# Mutating a nanobody against HupJ

The target was hydrogenase formation protein HupJ from Nitrobacteraceae, possibly a single domain of it: MTGGAPAPEADAVAWGELLAEGYREIGDRAMRDLPIYNDALGVEAVGFRRFNGSFVGIMVTPWFMNVVMPTSAMRERSGTSLRFRFPAGDIEFSVSEIGQMGRIASCSLFSPMFEFADMAAARATAEAALAELMLPEDSEEAARRREPATTPIDRRNFLRGALTERRE

The starting binder was this nanobody: EVQLVESGGGQVETGGSLRLSCQASGSTSSIVVDAWFRQRPGKEREFVATIDYLVNEITYGSSVKGRFTISRDNAKSTVYLQMNSLKPEDTAVYYCYAGTYFGGSWGQGTQVTVSS

Predicted starting complex, target first:
């Protein structure tokens, strides 16, 4: 490790770990006794990295899986949302502020998490979703992935309407 | 600390509607999740609906999806459960739950009875 500026991804990974600790605490104190809590799962920050001057990653918990980003968006009365452009398309995020975790922009992939038998399955899905998000829509690799594993409709359903609907 | 008071229970015929209310007081800014549960005669307490403020998502139990609607009035610190197309199987004591940074709080429950 250098004594100067941290590596570019270190800040993103650290932020993801801070969020994961916060969600673990909330899980233990508020969510564990709810039947939407999948006892086979834990909290894990997946694939946190720098992206376009910000951070992005996937937060896996016993009760949701979300794409998460930090935001400085000003609080509004309610229903605050914003759009962010990813290689796969535009995605709408909801803004929330949770205690000392700051303002967080989130986009739901799964809520609840009953279809996941263990963290290995949940993590694999999170990694796949992040890879899909970062794959440019018009790339040759995006086309190959759609054909062998999913169609554009299946890919869209996999993200659960996360991509902005495009009408032509 | 959060205190919860349910209201709106009562007796209604099959096919009818009721709206339950759960008013929160105390440290309501600490609430991260609101939920409704019910306990049918001879059964364990079961999940009905939740609003998760951490992810801005609403989830319903399979037996009530499409018939019940959970909502919140932030100005009144009140959570509602609108129950439509009621069936005798919906007869239960209904409980509200609020999860906070510091733990969960339960209401005392309100009886809903759906007659044939």

The site combined a helical stretch of HupJ (Tyr23, Ile26, Arg29, Ala30), the loop after it (Leu34 to Ile36), and strands and loops bearing Trp63, Phe64, Asn66, Ser94 and Ser111. Numbering runs sequentially along each chain and follows no antibody scheme. All structures and binding outcomes here were computed, and none was measured.

Each candidate was made from the best design so far, called the parent, and compared with it.

## CDR2 and the aromatic patch

The first candidate changed binder Leu54 to Ile and Asn56 to Thr, and was predicted to bind more tightly than its parent. Ile54 kept leucine's contacts with target Tyr23, Ile26, Trp63 and Ile98 and also reached Phe64. Asn56 had rested against target Ser94, whereas Thr56 found no lasting partner. Isoleucine branches closer to the backbone and may have fitted this hydrophobic patch better, though the two mutations were not separated here. Both were carried forward.

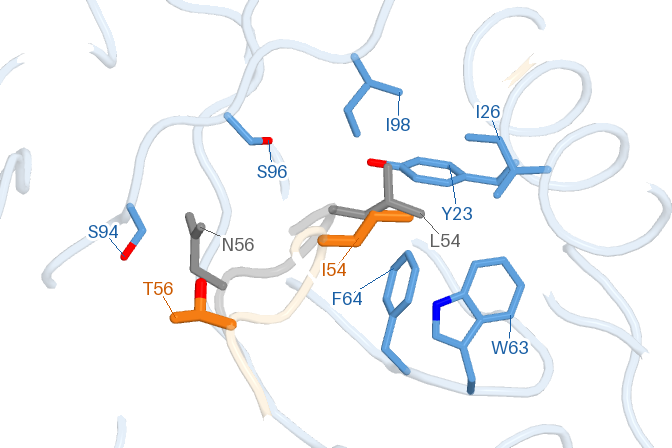
Leu54 to Ile and Asn56 to Thr are shown with old side chains gray, new ones orange, and target residues, including Tyr23, Phe64 and Ser94, blue. These views use one predicted model apiece and draw its polar contacts as dashes; a bond that most other predictions lack is treated as absent in the text.

With Val55 to Gly and Thr100 to Ser, the parent was expected to remain by far the better binder. Val55 had leaned on target Phe64, while Thr100, in CDR3, only grazed target Ala30. The candidate could not be placed reliably on HupJ, so its new contacts were unknown.

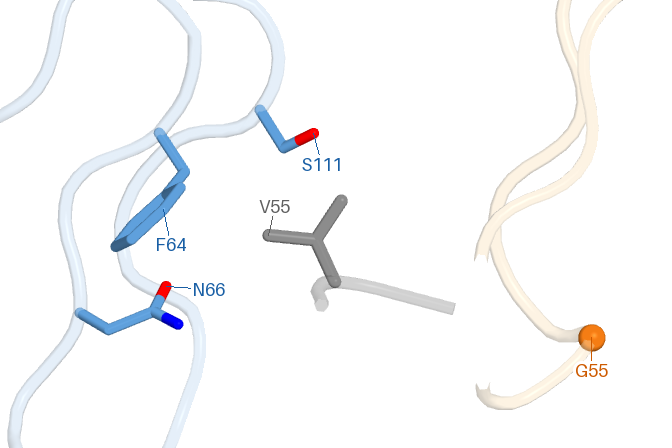
Val55 to Gly is overlaid on the parent's pose beside target Phe64, Asn66 and Ser111.

For Val55 to Gly alone, the prediction was, in short, far worse. Again no dependable pose emerged, so the loss did not require Ser100. Glycine removes the side chain that met target Phe64 and frees the backbone, and this parent apparently had nothing to compensate.

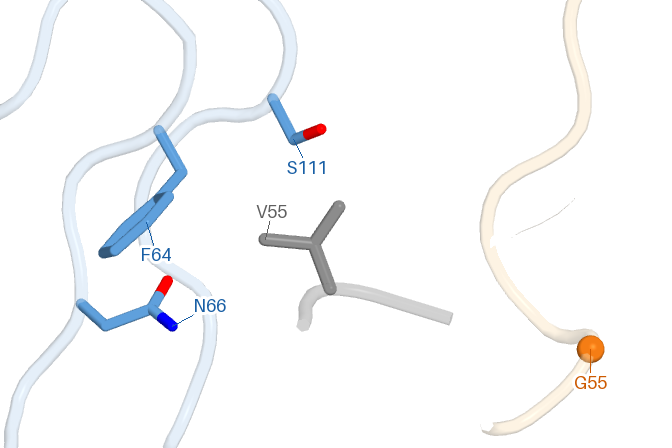
Val55 to Gly alone is overlaid on the parent's pose near target Phe64 and Asn66.

## CDR3 at the end of the helix

Binder Gly99 to Ala gave much looser predicted binding. The glycine had only brushed target Ala30, and the alanine candidate had no clear binding mode. So light a contact does not explain the loss, though the loop may have needed glycine's small size or unusual backbone angles.

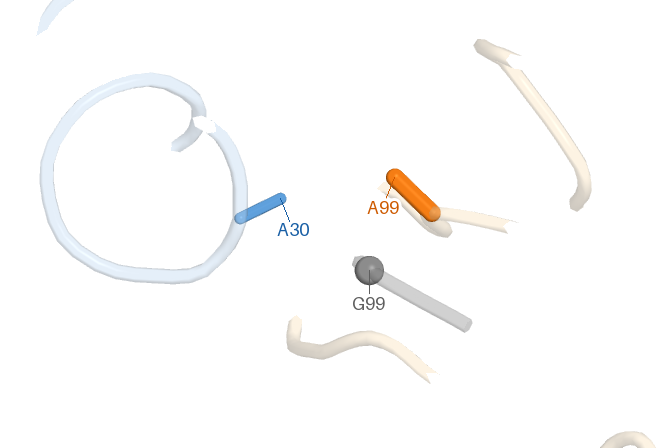
Binder Gly99 to Ala is shown beside target Ala30.

Changing Tyr97 to Pro left the parent far ahead in the computed comparison. Tyr97 had hydrogen-bonded to the backbone of target Ala30. Proline cannot donate that bond and also constrains its own backbone, and either effect could explain why no convincing complex was found.

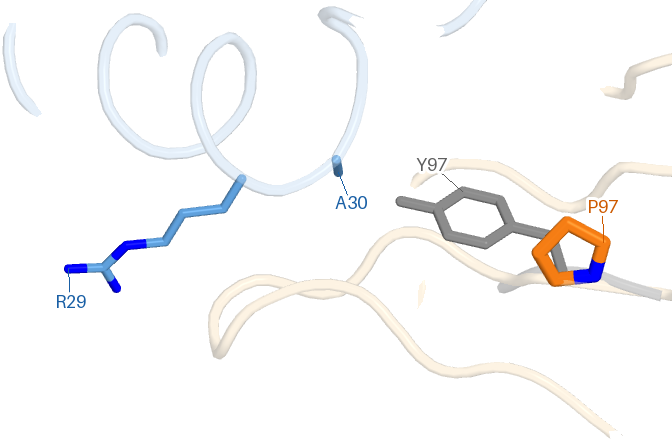
Tyr97 to Pro is overlaid on the parent's pose by target Arg29 and Ala30.

## CDR2 along the strands

For Ile54 to Leu with Glu57 to Thr, the computed verdict was much worse. Ile54 had occupied the hydrophobic patch, and Glu57 had touched and hydrogen-bonded to target Ser111. The candidate's placement was uncertain, and this pair alone could not show which mutation was responsible.

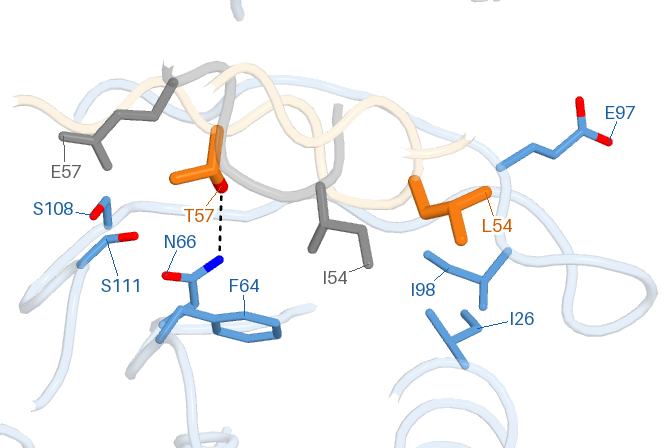
Ile54 to Leu and Glu57 to Thr are shown with target Ile26, Phe64 and Ser111.

Val55 to Gly with Thr56 to Tyr produced a binder modelled as tighter than the parent. Position 55 traded its contact with target Phe64 for a backbone hydrogen bond to Ser111, and Tyr56 lay against target Ser94 and Ser106, where threonine had held nothing steadily. The backbone of Ile54 gained a hydrogen bond to target Asn66, while binder Asp52 lost its bond to Trp63.

The glycine that had been so costly alone was thus acceptable beside tyrosine. Plausibly the ring anchored the loop, letting a flexible backbone settle against polar partners. Both mutations passed into the new parent.

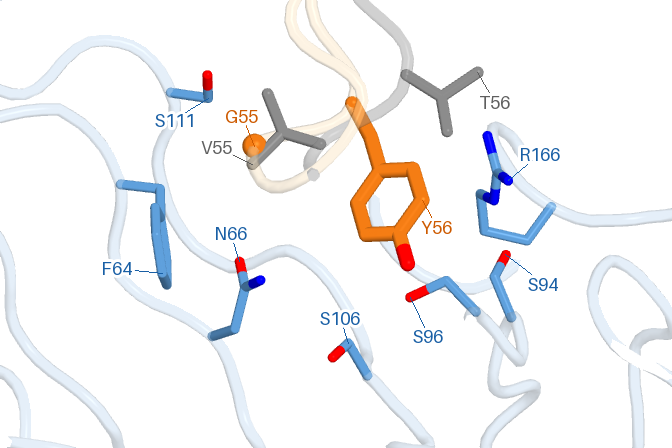
Val55 to Gly and Thr56 to Tyr are shown with target Asn66, Ser94, Ser106 and Ser111.

When Ile54 to Leu was tried alone, the parent was predicted to be much the stronger binder. Ile54 had nestled among target Tyr23, Ile26 and Phe64 while its backbone bonded to Asn66, but leucine yielded no trustworthy pose. Since the two residues are isomers, shape probably mattered more than hydrophobicity alone.

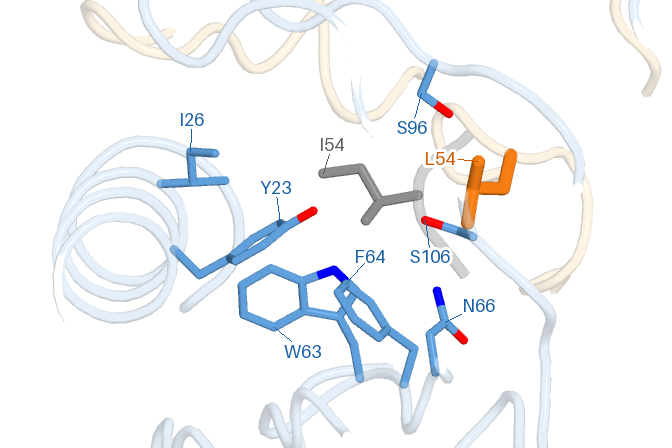
Ile54 to Leu is shown among target Tyr23, Ile26, Phe64 and Asn66.

## The aromatic residues of CDR3

Tyr97 to Lys with Phe102 to Ile was, put briefly, far worse in the prediction. Tyr97 had bonded to the backbone of target Ala30 and covered Leu34, and Phe102 had rested on target Gln100. The candidate found no reliable position. Losing the flat rings may have cost packing, but neither mutation was tested separately.

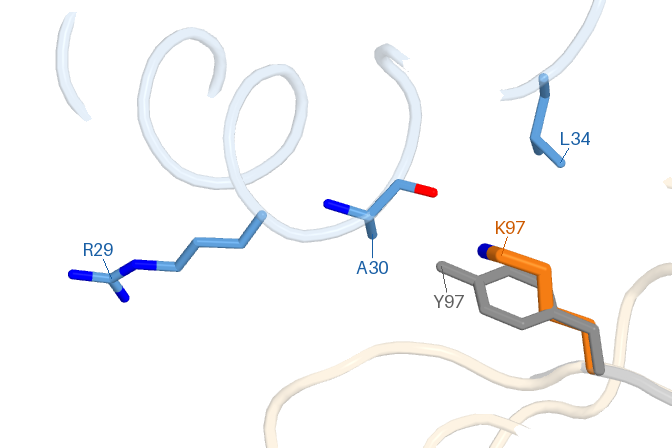
Tyr97 to Lys is overlaid on the parent's pose near target Arg29, Ala30 and Leu34.

Tyr101 to Gly was computed to bind more loosely than the parent. The backbone hydrogen bond to target Arg29 survived, but the ring's contacts with target Gly22, Ile26, Gln100 and Met101 vanished. Binder Asp52 regained its bond to target Trp63, and Glu57 met target Pro112, yet these gains apparently could not replace the aromatic surface.

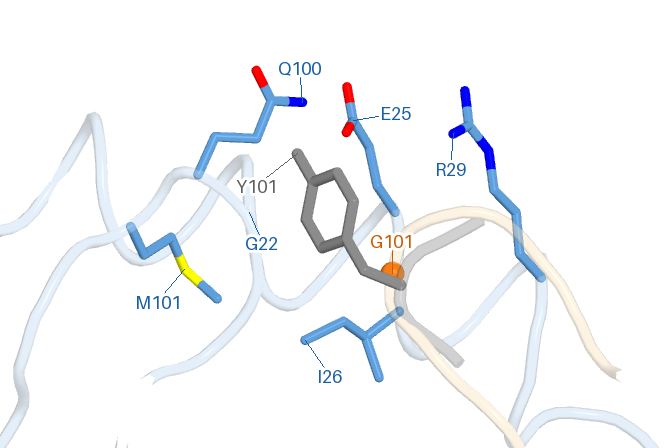
Tyr101 to Gly is shown with target Gly22, Ile26, Arg29, Gln100 and Met101.

Against Tyr101 to Lys with Phe102 to Leu, the parent kept a wide predicted lead. Both rings had contacted target Gln100, and Tyr101 also reached the helix. No pose was well supported, and a flexible, charged lysine may have suited that surface poorly, though leucine could share the blame.

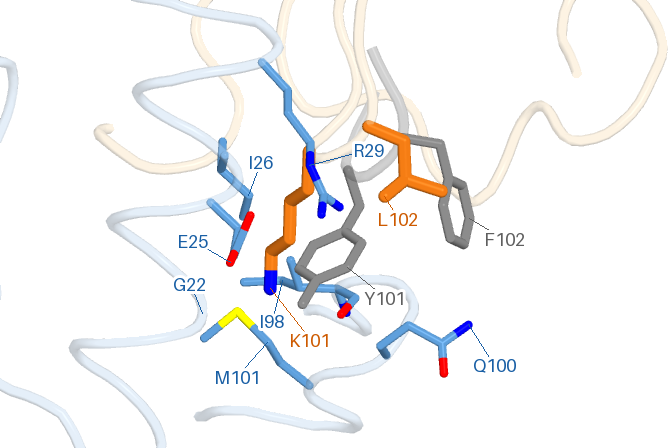
Tyr101 to Lys and Phe102 to Leu are overlaid on the parent's pose near target Ile26 and Gln100.

For binder Gly99 to Ala with Tyr101 to Asn, the prediction came down to much worse. The candidate had no settled placement. Asparagine is probably too small to span the helix and neighboring loop as tyrosine had, but the alanine, next to target Ala30, had already been damaging alone in an earlier parent.

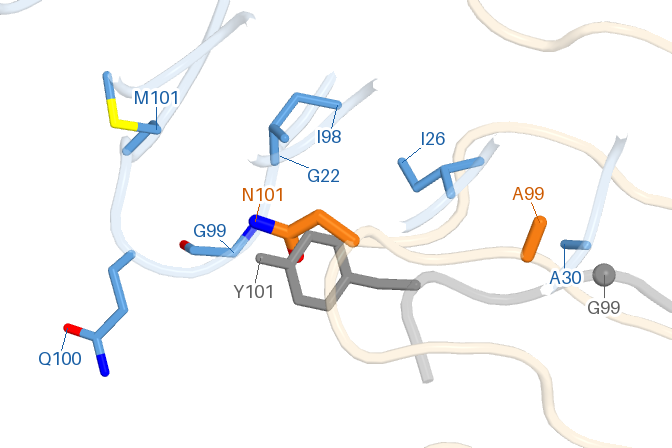
Binder Gly99 to Ala and Tyr101 to Asn are shown with target Ile26, Ala30 and Gln100.

## CDR2 and the target's serines

Ile54 to Gln with Glu57 to Asp gave far weaker modelled binding. Glutamine put a polar amide at the position facing target Tyr23, Ile26 and Phe64, and aspartate shortened the side chain that had touched target Ser111. Either might account for the lack of a credible pose.

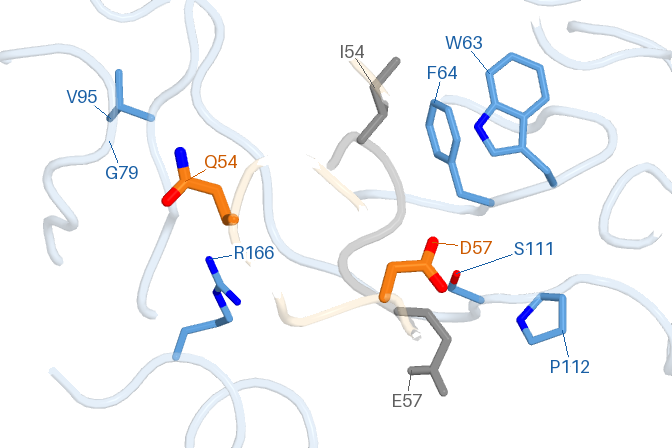
Ile54 to Gln and Glu57 to Asp are overlaid on the parent's pose near target Trp63, Phe64 and Ser111.

With Tyr56 to Asn, the parent was expected to bind far better. Tyrosine had covered target Ser94 and Ser106, whereas asparagine only skimmed Ser94. The binder shifted, and its Tyr101 lost contact with target Met101. This single mutation supported the idea that the ring at 56 helped hold the nanobody in place.

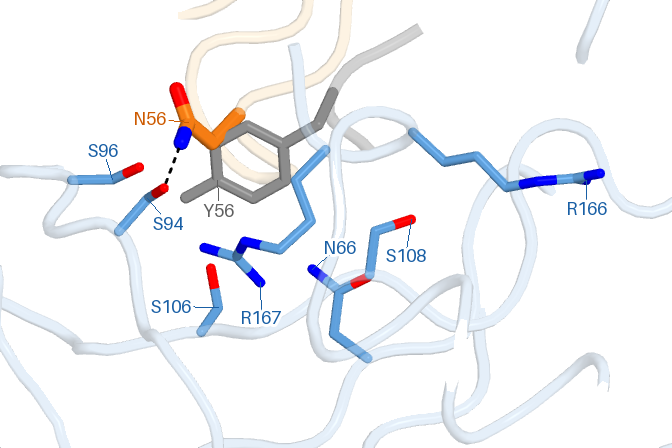
Tyr56 to Asn is shown with target Asn66, Ser94 and Ser106.

## Around target Arg29, Ser111 and Leu34

The short answer for Gly103 to Met was a far worse prediction. This CDR3 glycine had made only glancing contact with target Arg29, and the candidate could not be positioned with confidence. The contacts offer no explanation, although a long side chain may have crowded or reshaped the loop.

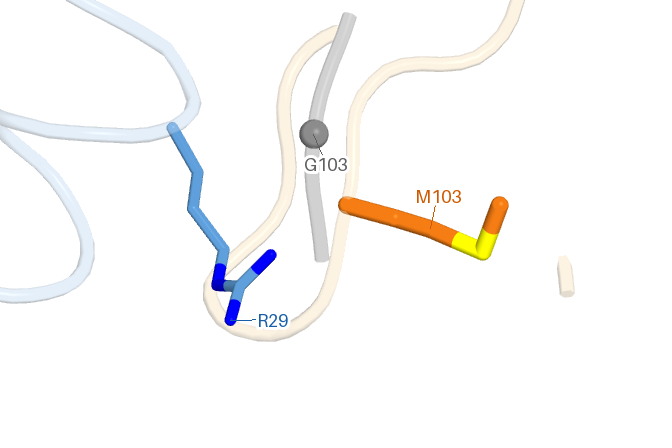
Gly103 to Met is shown beside target Arg29.

Glu57 to Ser was predicted to tighten binding. In this parent glutamate had simply rested against target Ser111, and serine kept that contact while adding a hydrogen bond. A small, neutral hydroxyl seemed to suit this polar spot better than a long, charged side chain. Although binder Val32 lost contact with target Ile26, the candidate became the parent.

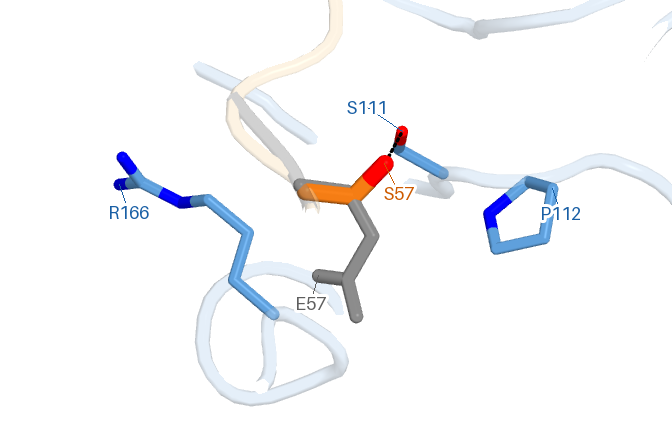
Glu57 to Ser is shown with target Ser111, Pro112 and Arg166.

Combining Val33 to Ala with Ile54 to Leu left the parent much the better binder by computation. Val33, in CDR1, had sat against target Met31 and Leu34, and Ile54 against target Tyr23, Ile26, Phe64 and Ile98. No firm pose emerged. Because Leu54 had already been costly alone, the effect of the smaller alanine remained unknown.

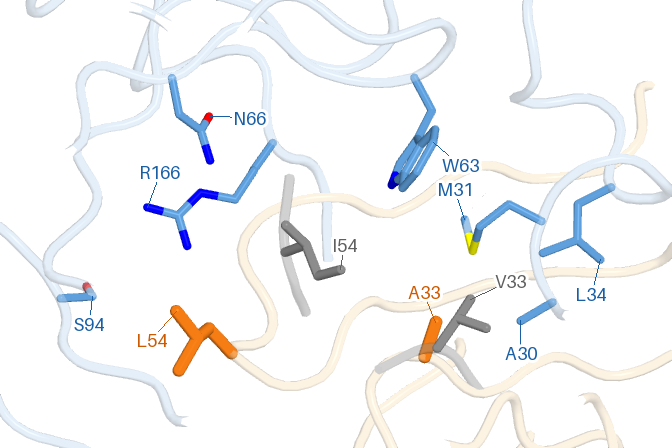
Val33 to Ala and Ile54 to Leu are overlaid on the parent's pose near target Met31, Leu34 and Trp63.

## The whole interface

The best design overall was the Ser57 candidate: EVQLVESGGGQVETGGSLRLSCQASGSTSSIVVDAWFRQRPGKEREFVATIDYIGYSITYGSSVKGRFTISRDNAKSTVYLQMNSLKPEDTAVYYCYAGTYFGGSWGQGTQVTVSS

It differed from the start by Leu54 to Ile, Val55 to Gly, Asn56 to Tyr and Glu57 to Ser, all in CDR2. Its predicted binding was far better than the starting nanobody's, and its interface was modelled with confidence.

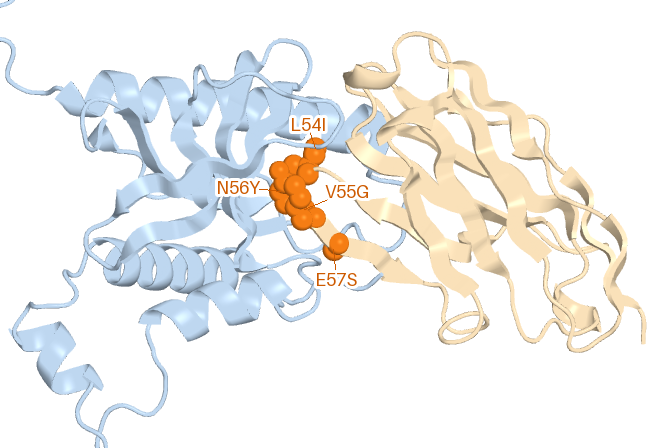
The final complex is shown with HupJ pale blue, the nanobody pale orange, and side chains that differ from the start as orange spheres.

In CDR2, the predictions favored isoleucine at 54 for the target's hydrophobic patch, tyrosine at 56 across target Ser94 and Ser106, and a small hydrogen-bonding serine at 57 beside target Ser111. Glycine at 55 was favored only together with Tyr56. In CDR3, they favored keeping Tyr97 against target Ala30 and Leu34, Tyr101 along the helix, and glycines at 99 and 103. Binder Val33, Phe37 and Phe47 supplied hydrophobic contacts around target Leu34 and Pro35, though none was tested alone.

The predictions argued against leucine at 54, a small side chain at 56 beside Gly55, removing the CDR3 tyrosine rings, and enlarging those two CDR3 glycines, however little they appeared to touch the target.